# Changing a nanobody against a bacterial DUF503 protein

The target was a bacterial protein containing DUF503, a domain of unknown function. Its binding site spanned a helix, neighbouring strands and a largely hydrophobic loop.

Target sequence: MKCCLGLLTVELHFGESRSLKDRRRIMNSVKERIRQRFNVSVAEADFGDVWQRGGLIISGAAVTPAAVEQCFRSLLSFLEEDPRILVISPQIRYYE

Starting nanobody: EVQLVESGGGLVQAGGSLRLSCVASGIISSRKQMAWYRQPPGNERDWVATINSVIAFYADSVKGRFTVSRDNAKNTLYLQMNSLEPEDTATYYCWDLKYFIWGQGTLVTVSS

Here is the predicted structure of the unmutated complex.
Amino acid sequence: MKCCLGLLTVELHFGESRSLKDRRRIMNSVKERIRQRFNVSVAEADFGDVWQRGGLIISGAAVTPAAVEQCFRSLLSFLEEDPRILVISPQIRYYE
Amino acid sequence: EVQLVESGGGLVQAGGSLRLSCVASGIISSRKQMAWYRQPPGNERDWVATINSVIAFYADSVKGRFTVSRDNAKNTLYLQMNSLEPEDTATYYCWDLKYFIWGQGTLVTVSS
Repeated sequence: MKCCLGLLTVELHFGESRSLKDRRRIMNSVKERIRQRFNVSVAEADFGDVWQRGGLIISGAAVTPAAVEQCFRSLLSFLEEDPRILVISPQIRYYE
Repeated sequence: EVQLVESGGGLVQAGGSLRLSCVASGIISSRKQMAWYRQPPGNERDWVATINSVIAFYADSVKGRFTVSRDNAKNTLYLQMNSLEPEDTATYYCWDLKYFIWGQGTLVTVSS
């Protein structure tokens, strides 16, 4: 049986966020919207005290690396449409 | 397929300036987010600057010295690099989030 696990990591910049509360609210919204639209696991990466930055760790499974890539490209396009965030340094790793 | 081609790299003395170009296939205005990254010799690729349709964002190490811009008429993304330091030596890459692609890179060497 063919299978592939993918790991997508991204850094997010929150543009004009003025507070940690604002950043938290936006990050929680982004995580939930991803879970609603995509069959993936989402965790928040630690970025310390930087108010305008955060990170996401996303995993997904499919039958091939190409299918994982297509899922992650769709997810990245979805994030690009969100005016509250800027996607920085996306990286994909594949495990077969 | 979609392509990105970087140019403008070279050897420059510390304190000098260079302007990098990235020519994109297709209409650059349809690309919502584009970015510059760099890979210093023997190191990982680092984020430099990102531009979207509204504003530009910069890594702390280049803020105030580098400026990202684009020219829709020429389908070109630019990186103006001023006050260059030896630590800026790297291969510079153009990145397109929409198509998830990299350019081939252009080497910048800053001598002391």

Residues are numbered sequentially along each chain, not by an antibody scheme. All structures and affinity changes here were predicted by computer, and none was measured.

Initially, the nanobody's CDR1 met target E80 and E81, CDR2 gathered around target L86, and framework Y37 and W47 touched target S89 and I88. CDR3 lay against target R73, L76 and P90. Each mutant was made from, and compared with, the best design so far, called the parent sequence.

## Y99R

With Y99R in CDR3, predicted affinity rose. Arginine kept tyrosine's backbone hydrogen bond to target R73 and added no contact, so the side chain offered no clear explanation. Elsewhere, binder K98 gained a backbone bond to target R73, binder L97 reached target P90, and binder I55 replaced F57 against target L86. This mutant became the parent sequence.

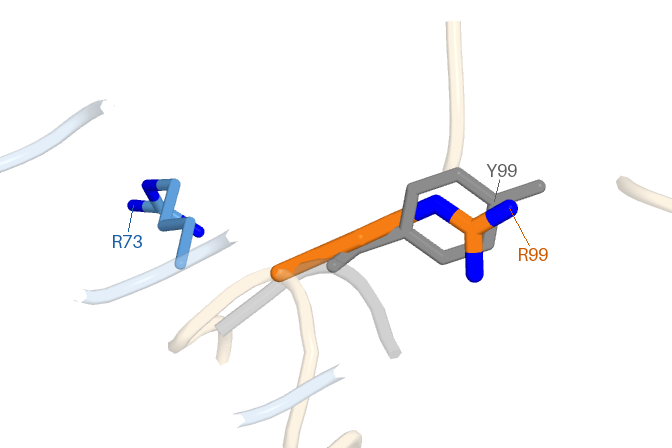
Y99R beside target R73, with the old side chain gray, the new one orange and target residues blue. Throughout, dashed lines are the polar contacts of just the one model drawn; the text follows the consensus of the predictions, so the two can differ.

## T50M, F57L, W95V and K98N

Combining T50M and F57L in CDR2 with W95V and K98N in CDR3 lowered predicted affinity. The model could not place this mutant confidently. Binder F57 had touched target H13 and I88, and W95 had covered target P90. Shrinking both aromatics may have cost packing, though no single change could be blamed.

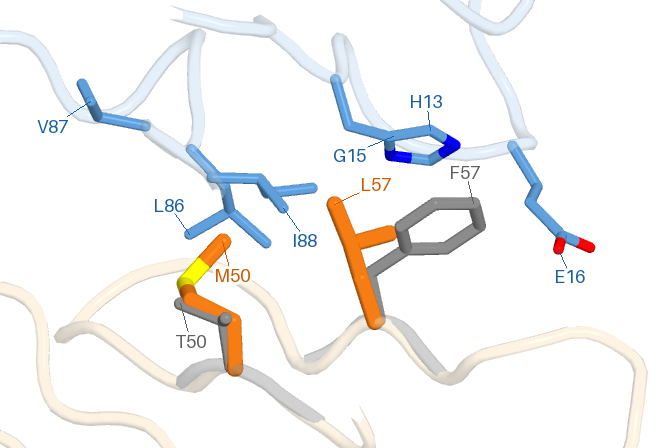
F57L and T50M, overlaid on the earlier pose, near target H13, L86 and I88.

## N52Y and L97Q

N52Y in CDR2 with L97Q in CDR3 left predicted affinity about unchanged. Tyrosine kept asparagine's contact with target L86 but lost its hydrogen bond to the target's I85 backbone. Glutamine, like leucine, touched target E80 and P90, while adding hydrogen bonds to E80 and the V87 backbone. The pose shifted and binder Q33 left target E80, so gains and losses perhaps cancelled. The parent sequence stayed.

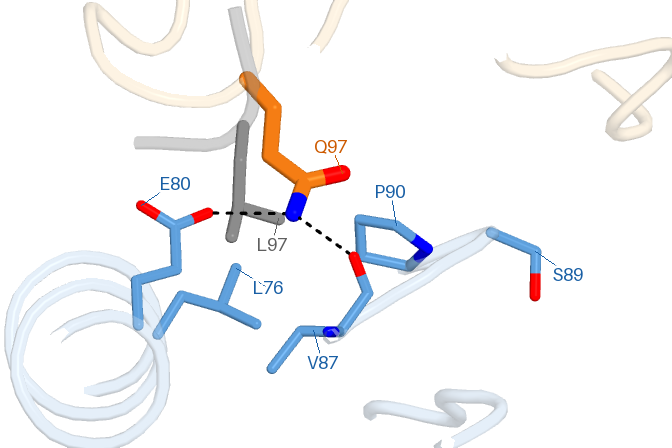
L97Q among target L76, E80, V87 and P90.

## N52Y

Alone, N52Y scored level with the parent sequence and was not kept. The ring again rested on target L86, and the pose again moved, with binder Y37 bonding to the target's P90 backbone and binder Q33 leaving target E80. Tyrosine was thus enough to move the nanobody.

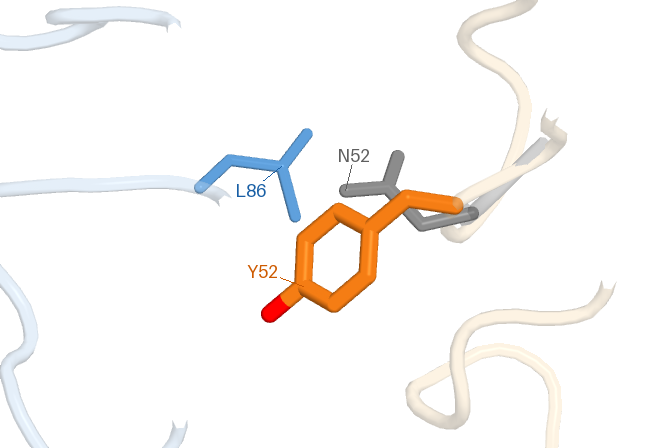
N52Y at target L86, with the old binder overlaid on the new pose.

## L97Q

Predicted affinity fell with L97Q alone. Leucine had nestled against target E80, V87 and P90, whereas this mutant had no reliable pose. A buried amide needs hydrogen-bond partners, and glutamine may have found them only in the pose that came with binder Y52.

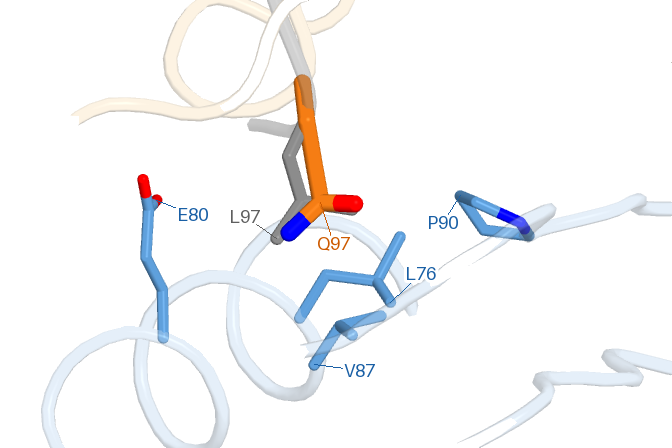
L97Q near target L76, E80, V87 and P90.

## N52W, I55F, L97E and K98Y

The mutant carrying N52W, I55F, L97E and K98Y scored far below the parent sequence. Its placement was uncertain. Two larger rings may have crowded the target loop around L86, and glutamate at binder position 97 could have repelled target E80, but these effects were not separated.

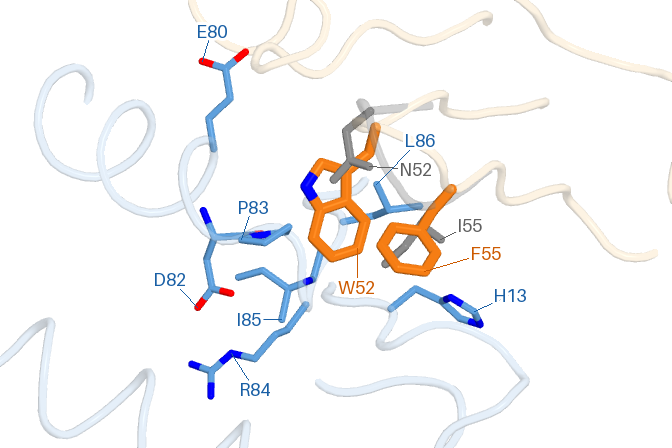
N52W and I55F, overlaid on the earlier pose, near target R84, I85 and L86.

## A56T and L97Q

Pairing A56T in CDR2 with L97Q gave lower predicted affinity. No dependable pose emerged. Binder A56 had only grazed target L86, and threonine there evidently did not make up for losing leucine's packing against target V87 and P90.

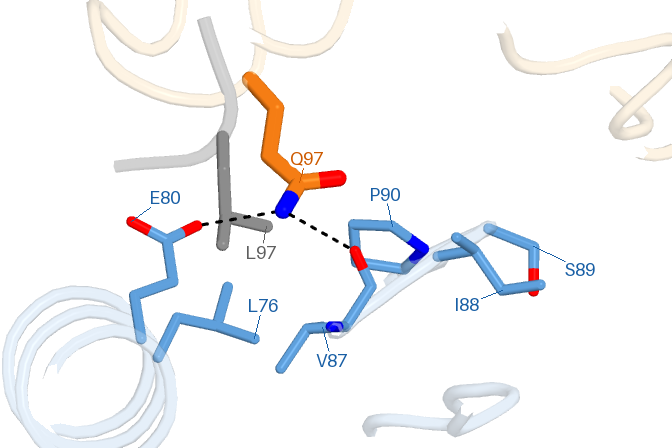
L97Q beside target E80, V87 and P90.

## F100S

For F100S in CDR3, predicted affinity fell. Phenylalanine had spanned target R73, L76, P90 and I92, and the mutant's position was unresolved. Small, polar serine probably could not cover this mostly nonpolar patch.

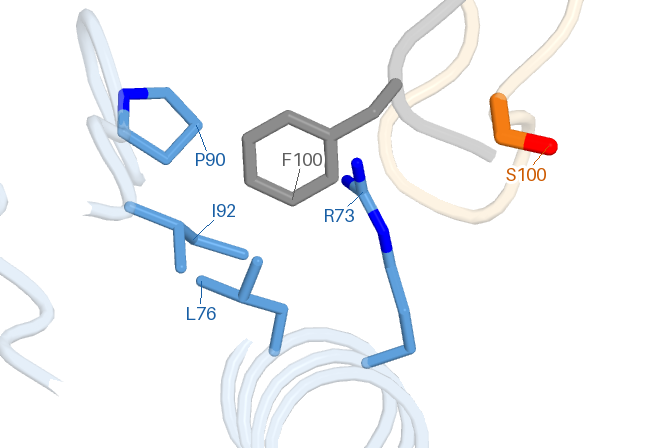
F100S facing target R73, L76, P90 and I92.

## Q33V

Q33V in CDR1 made little difference to predicted affinity and was set aside. Glutamine had hydrogen-bonded to target E80 and V87, while valine touched only target L86. New framework contacts, binder W47 with target S89 and binder Y37 with target P90, may have compensated.

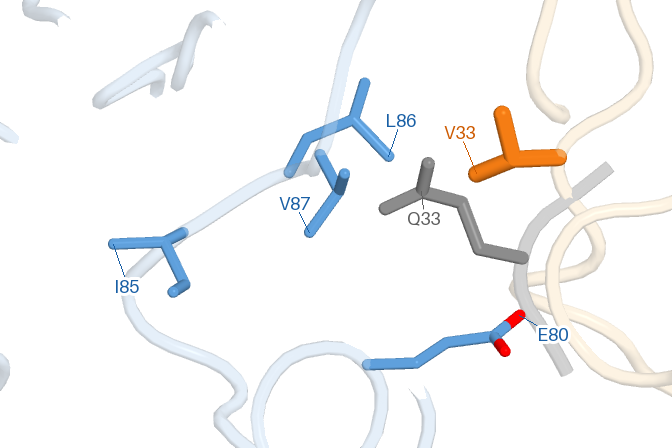
Q33V near target E80, L86 and V87.

## K32N and A56T

Together, K32N in CDR1 and A56T raised predicted affinity. Asparagine only brushed target E80, where lysine had packed, and threonine made no lasting contact. Binder N52 gained a hydrogen bond to the target's P83 backbone, but CDR3 lost some contacts, leaving the rise largely unexplained. Both changes entered the parent sequence.

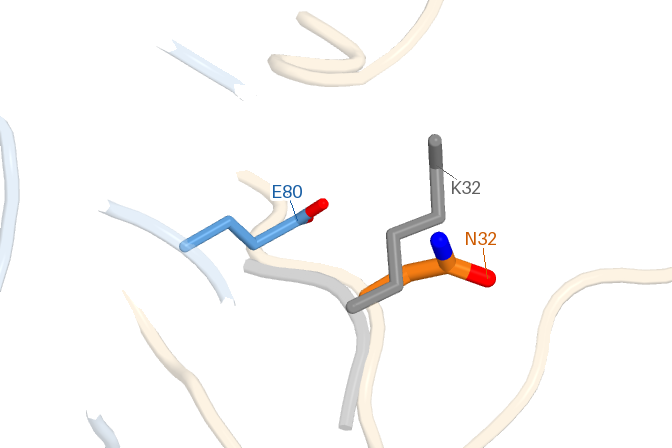
K32N beside target E80.

## L97Q with N32 and T56 present

On this parent sequence, L97Q made predicted affinity much lower. Leucine had lain against target L76, E80 and V87, and the mutant could not be positioned with confidence. With binder N52 still present, the site again seemed to favor nonpolar packing.

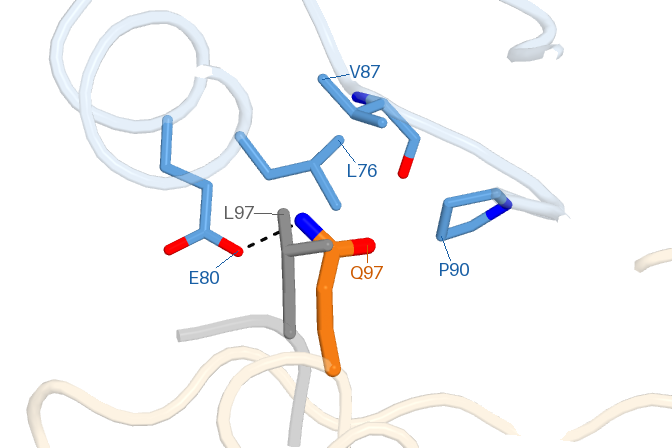
L97Q among target L76, E80, V87 and P90.

## I55K

I55K in CDR2 sent predicted affinity sharply down. Isoleucine had fitted against target G15, R84, I85 and L86, while the lysine mutant yielded no trustworthy pose. A positive charge probably suited neither the hydrophobic neighbours nor the nearby arginine.

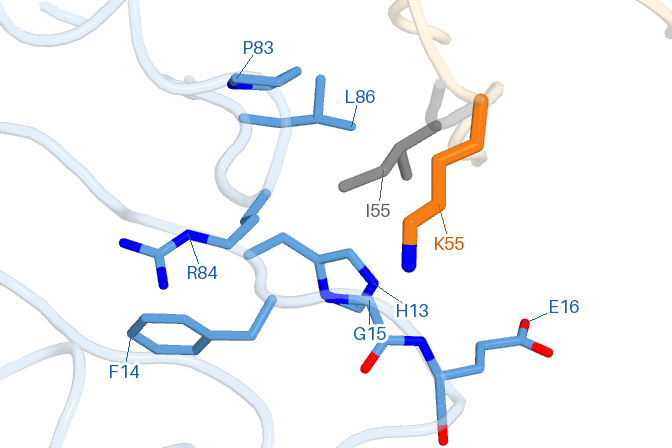
I55K, overlaid on the earlier pose, near target G15, R84 and L86.

## F57Y

Predicted affinity held steady with F57Y in CDR2. The ring stayed on target H13 and exchanged contact with target I88 for R53. The added hydroxyl seemed tolerated without benefit, and phenylalanine was retained.

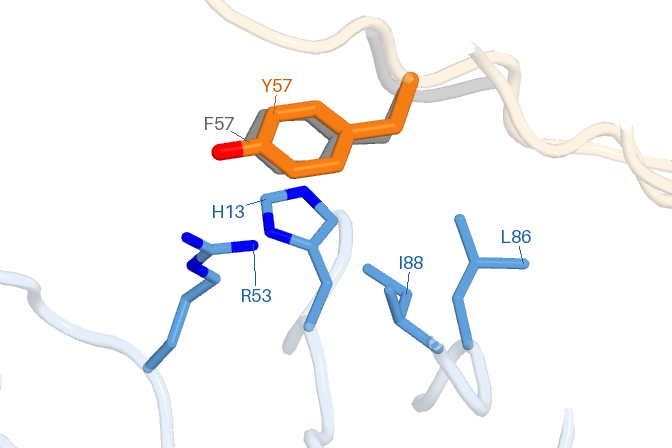
F57Y near target H13, R53 and I88.

## R31T and L97Q

R31T in CDR1 plus L97Q scored well below the parent sequence. The pose was indeterminate. Binder R31 had hardly reached target E80, and L97Q alone had fallen similarly, so the loss of leucine was the likelier cause.

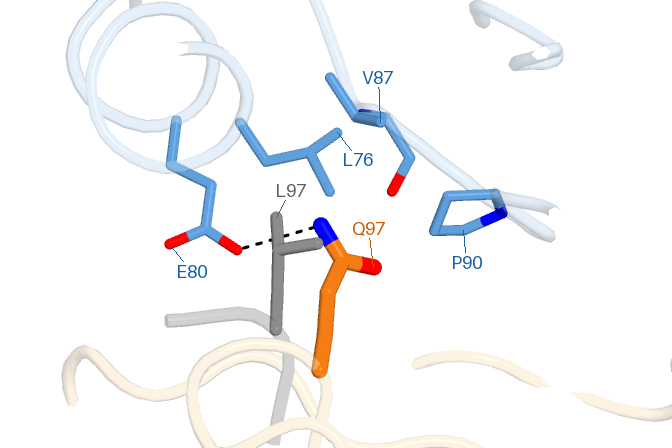
L97Q next to target L76, E80 and V87.

## I55M

The I55M mutant roughly matched the parent sequence in predicted affinity and was not adopted. Methionine preserved packing with target R84, I85 and L86, trading G15 for F14. Set beside lysine, this suggested that an uncharged, greasy side chain mattered more than its exact shape.

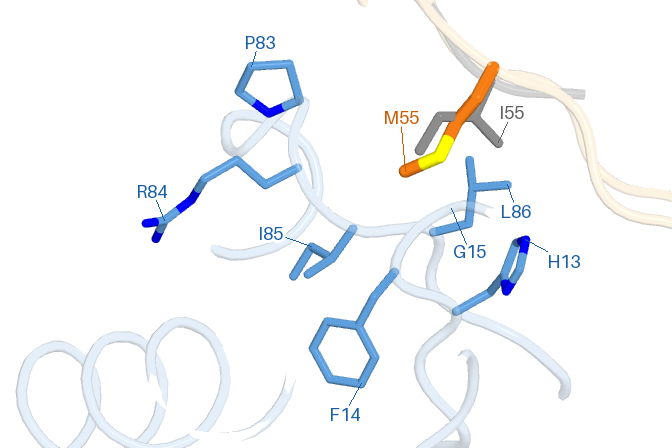
I55M among target F14, R84, I85 and L86.

## Q33V, N52Y, I55L and L97Q

When Q33V, N52Y, I55L and L97Q were combined, predicted affinity rose greatly. The pose shifted. Binder Y52 lay on target L86, and binder Q97 hydrogen-bonded to target E80 and the V87 backbone while packing against P90. Binder V33 and L55 kept only slight contact, unlike the residues they replaced. The framework engaged further, with binder E44 and R45 reaching target R93 and binder Y37 bonding to the target's P90 backbone.

N52Y with L97Q had been neutral in an earlier parent sequence, so the gain probably depended on the wider combination. One possibility is that valine freed the target's V87 backbone, previously bonded by binder Q33, for binder Q97. All four changes were carried forward.

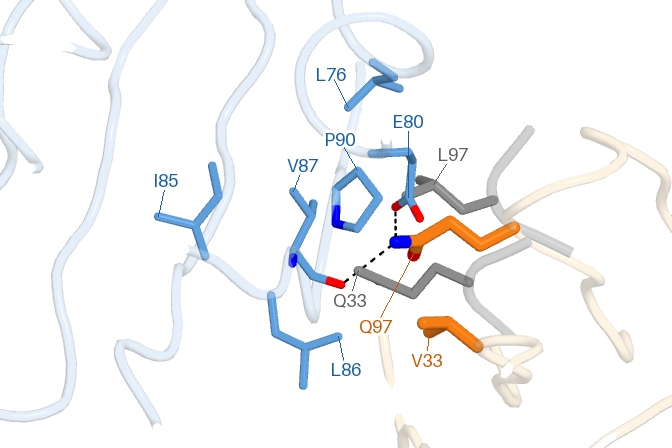
L97Q and Q33V around target E80, L86, V87 and P90.

## Q97P and F100M

Predicted affinity was far lower with Q97P and F100M in CDR3. No convincing pose remained. Proline could not supply glutamine's hydrogen bonds and would restrict the backbone, while methionine removed the ring lying on target R73. Either could have contributed.

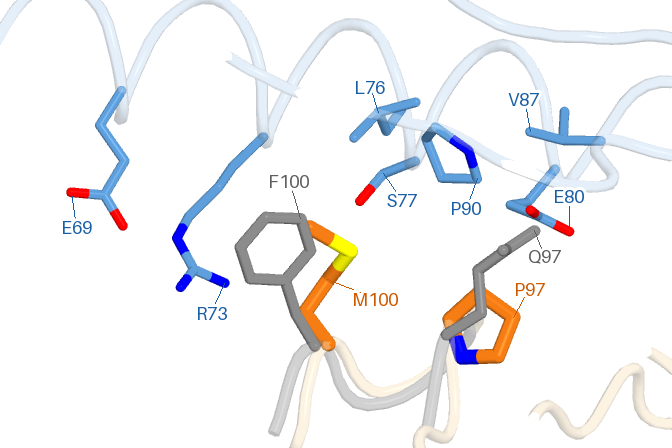
Q97P and F100M near target R73, E80, V87 and P90.

## T50Y, Y52L, Q97H and F100D

Introducing T50Y, Y52L, Q97H and F100D caused a steep fall in predicted affinity. The mutant's placement was unreliable. The changes altered residues contacting target I88, L86, E80 and R73 all at once. Aspartate might have paired with that arginine, but any benefit did not rescue the set.

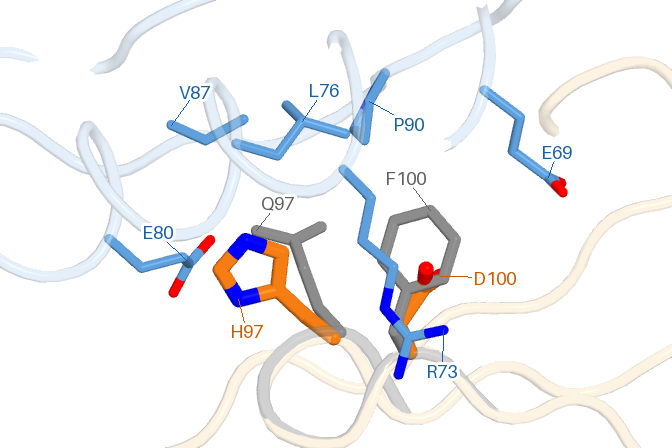
Q97H and F100D, overlaid on the earlier pose, near target R73, E80 and V87.

## F57N and Q97M

With F57N and Q97M, the mutant scored far below the parent sequence. Its pose was also uncertain. Asparagine removed a ring touching target H13, L86 and I88, and methionine lacked the amide that had bonded to target E80 and V87. Both losses were plausible causes.

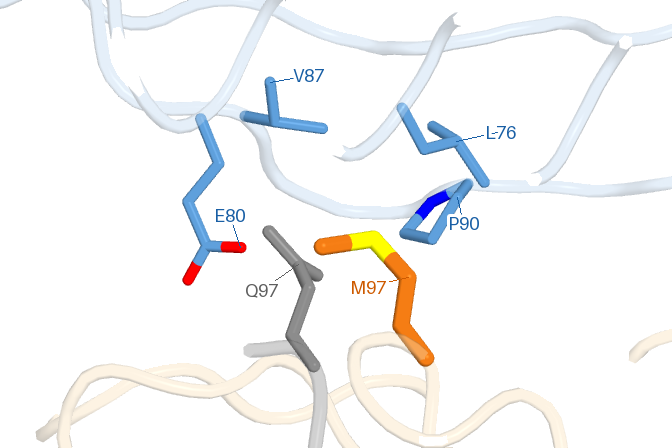
Q97M beside target L76, E80, V87 and P90.

## What the predictions favor

The best design carried K32N, Q33V, N52Y, I55L, A56T, L97Q and Y99R. Its predicted affinity was far higher than the starting nanobody's, with moderate confidence in the modelled interface.

Final nanobody: EVQLVESGGGLVQAGGSLRLSCVASGIISSRNVMAWYRQPPGNERDWVATIYSVLTFYADSVKGRFTVSRDNAKNTLYLQMNSLEPEDTATYYCWDQKRFIWGQGTLVTVSS

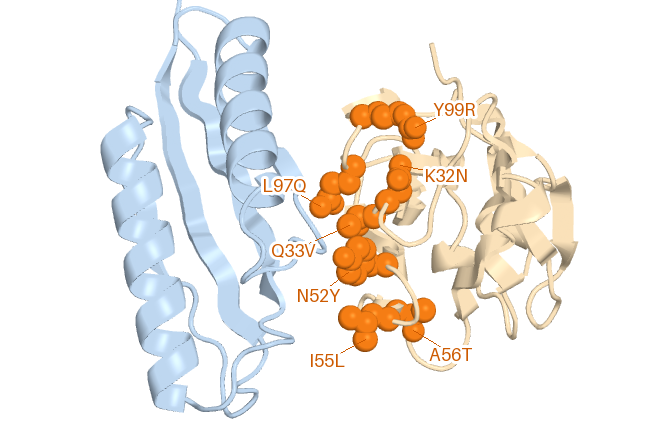
The final complex, with the target pale blue, the binder pale orange and changed side chains as orange spheres.

The predictions favored hydrophobic cover for target L86 and I88, supplied by binder T50, Y52 and F57, and a ring at binder position 100 against target R73. The framework also carried the interface: binder Y37 and W47 hydrogen-bonded to target P90 and Q91, and acidic binder E44 and D46 formed salt bridges with target R93.

Binder position 97 depended on context. Leucine suited the original pose, while glutamine, bonding to target E80 and V87, scored well only alongside binder Y52 and best in the design that also had V33 and L55. The predictions argued against glutamine there without that tyrosine, lysine at binder position 55 and serine at 100. Less certainly, since other changes accompanied them, they also disfavored replacing binder Q97 or the ring at 57 in the final design.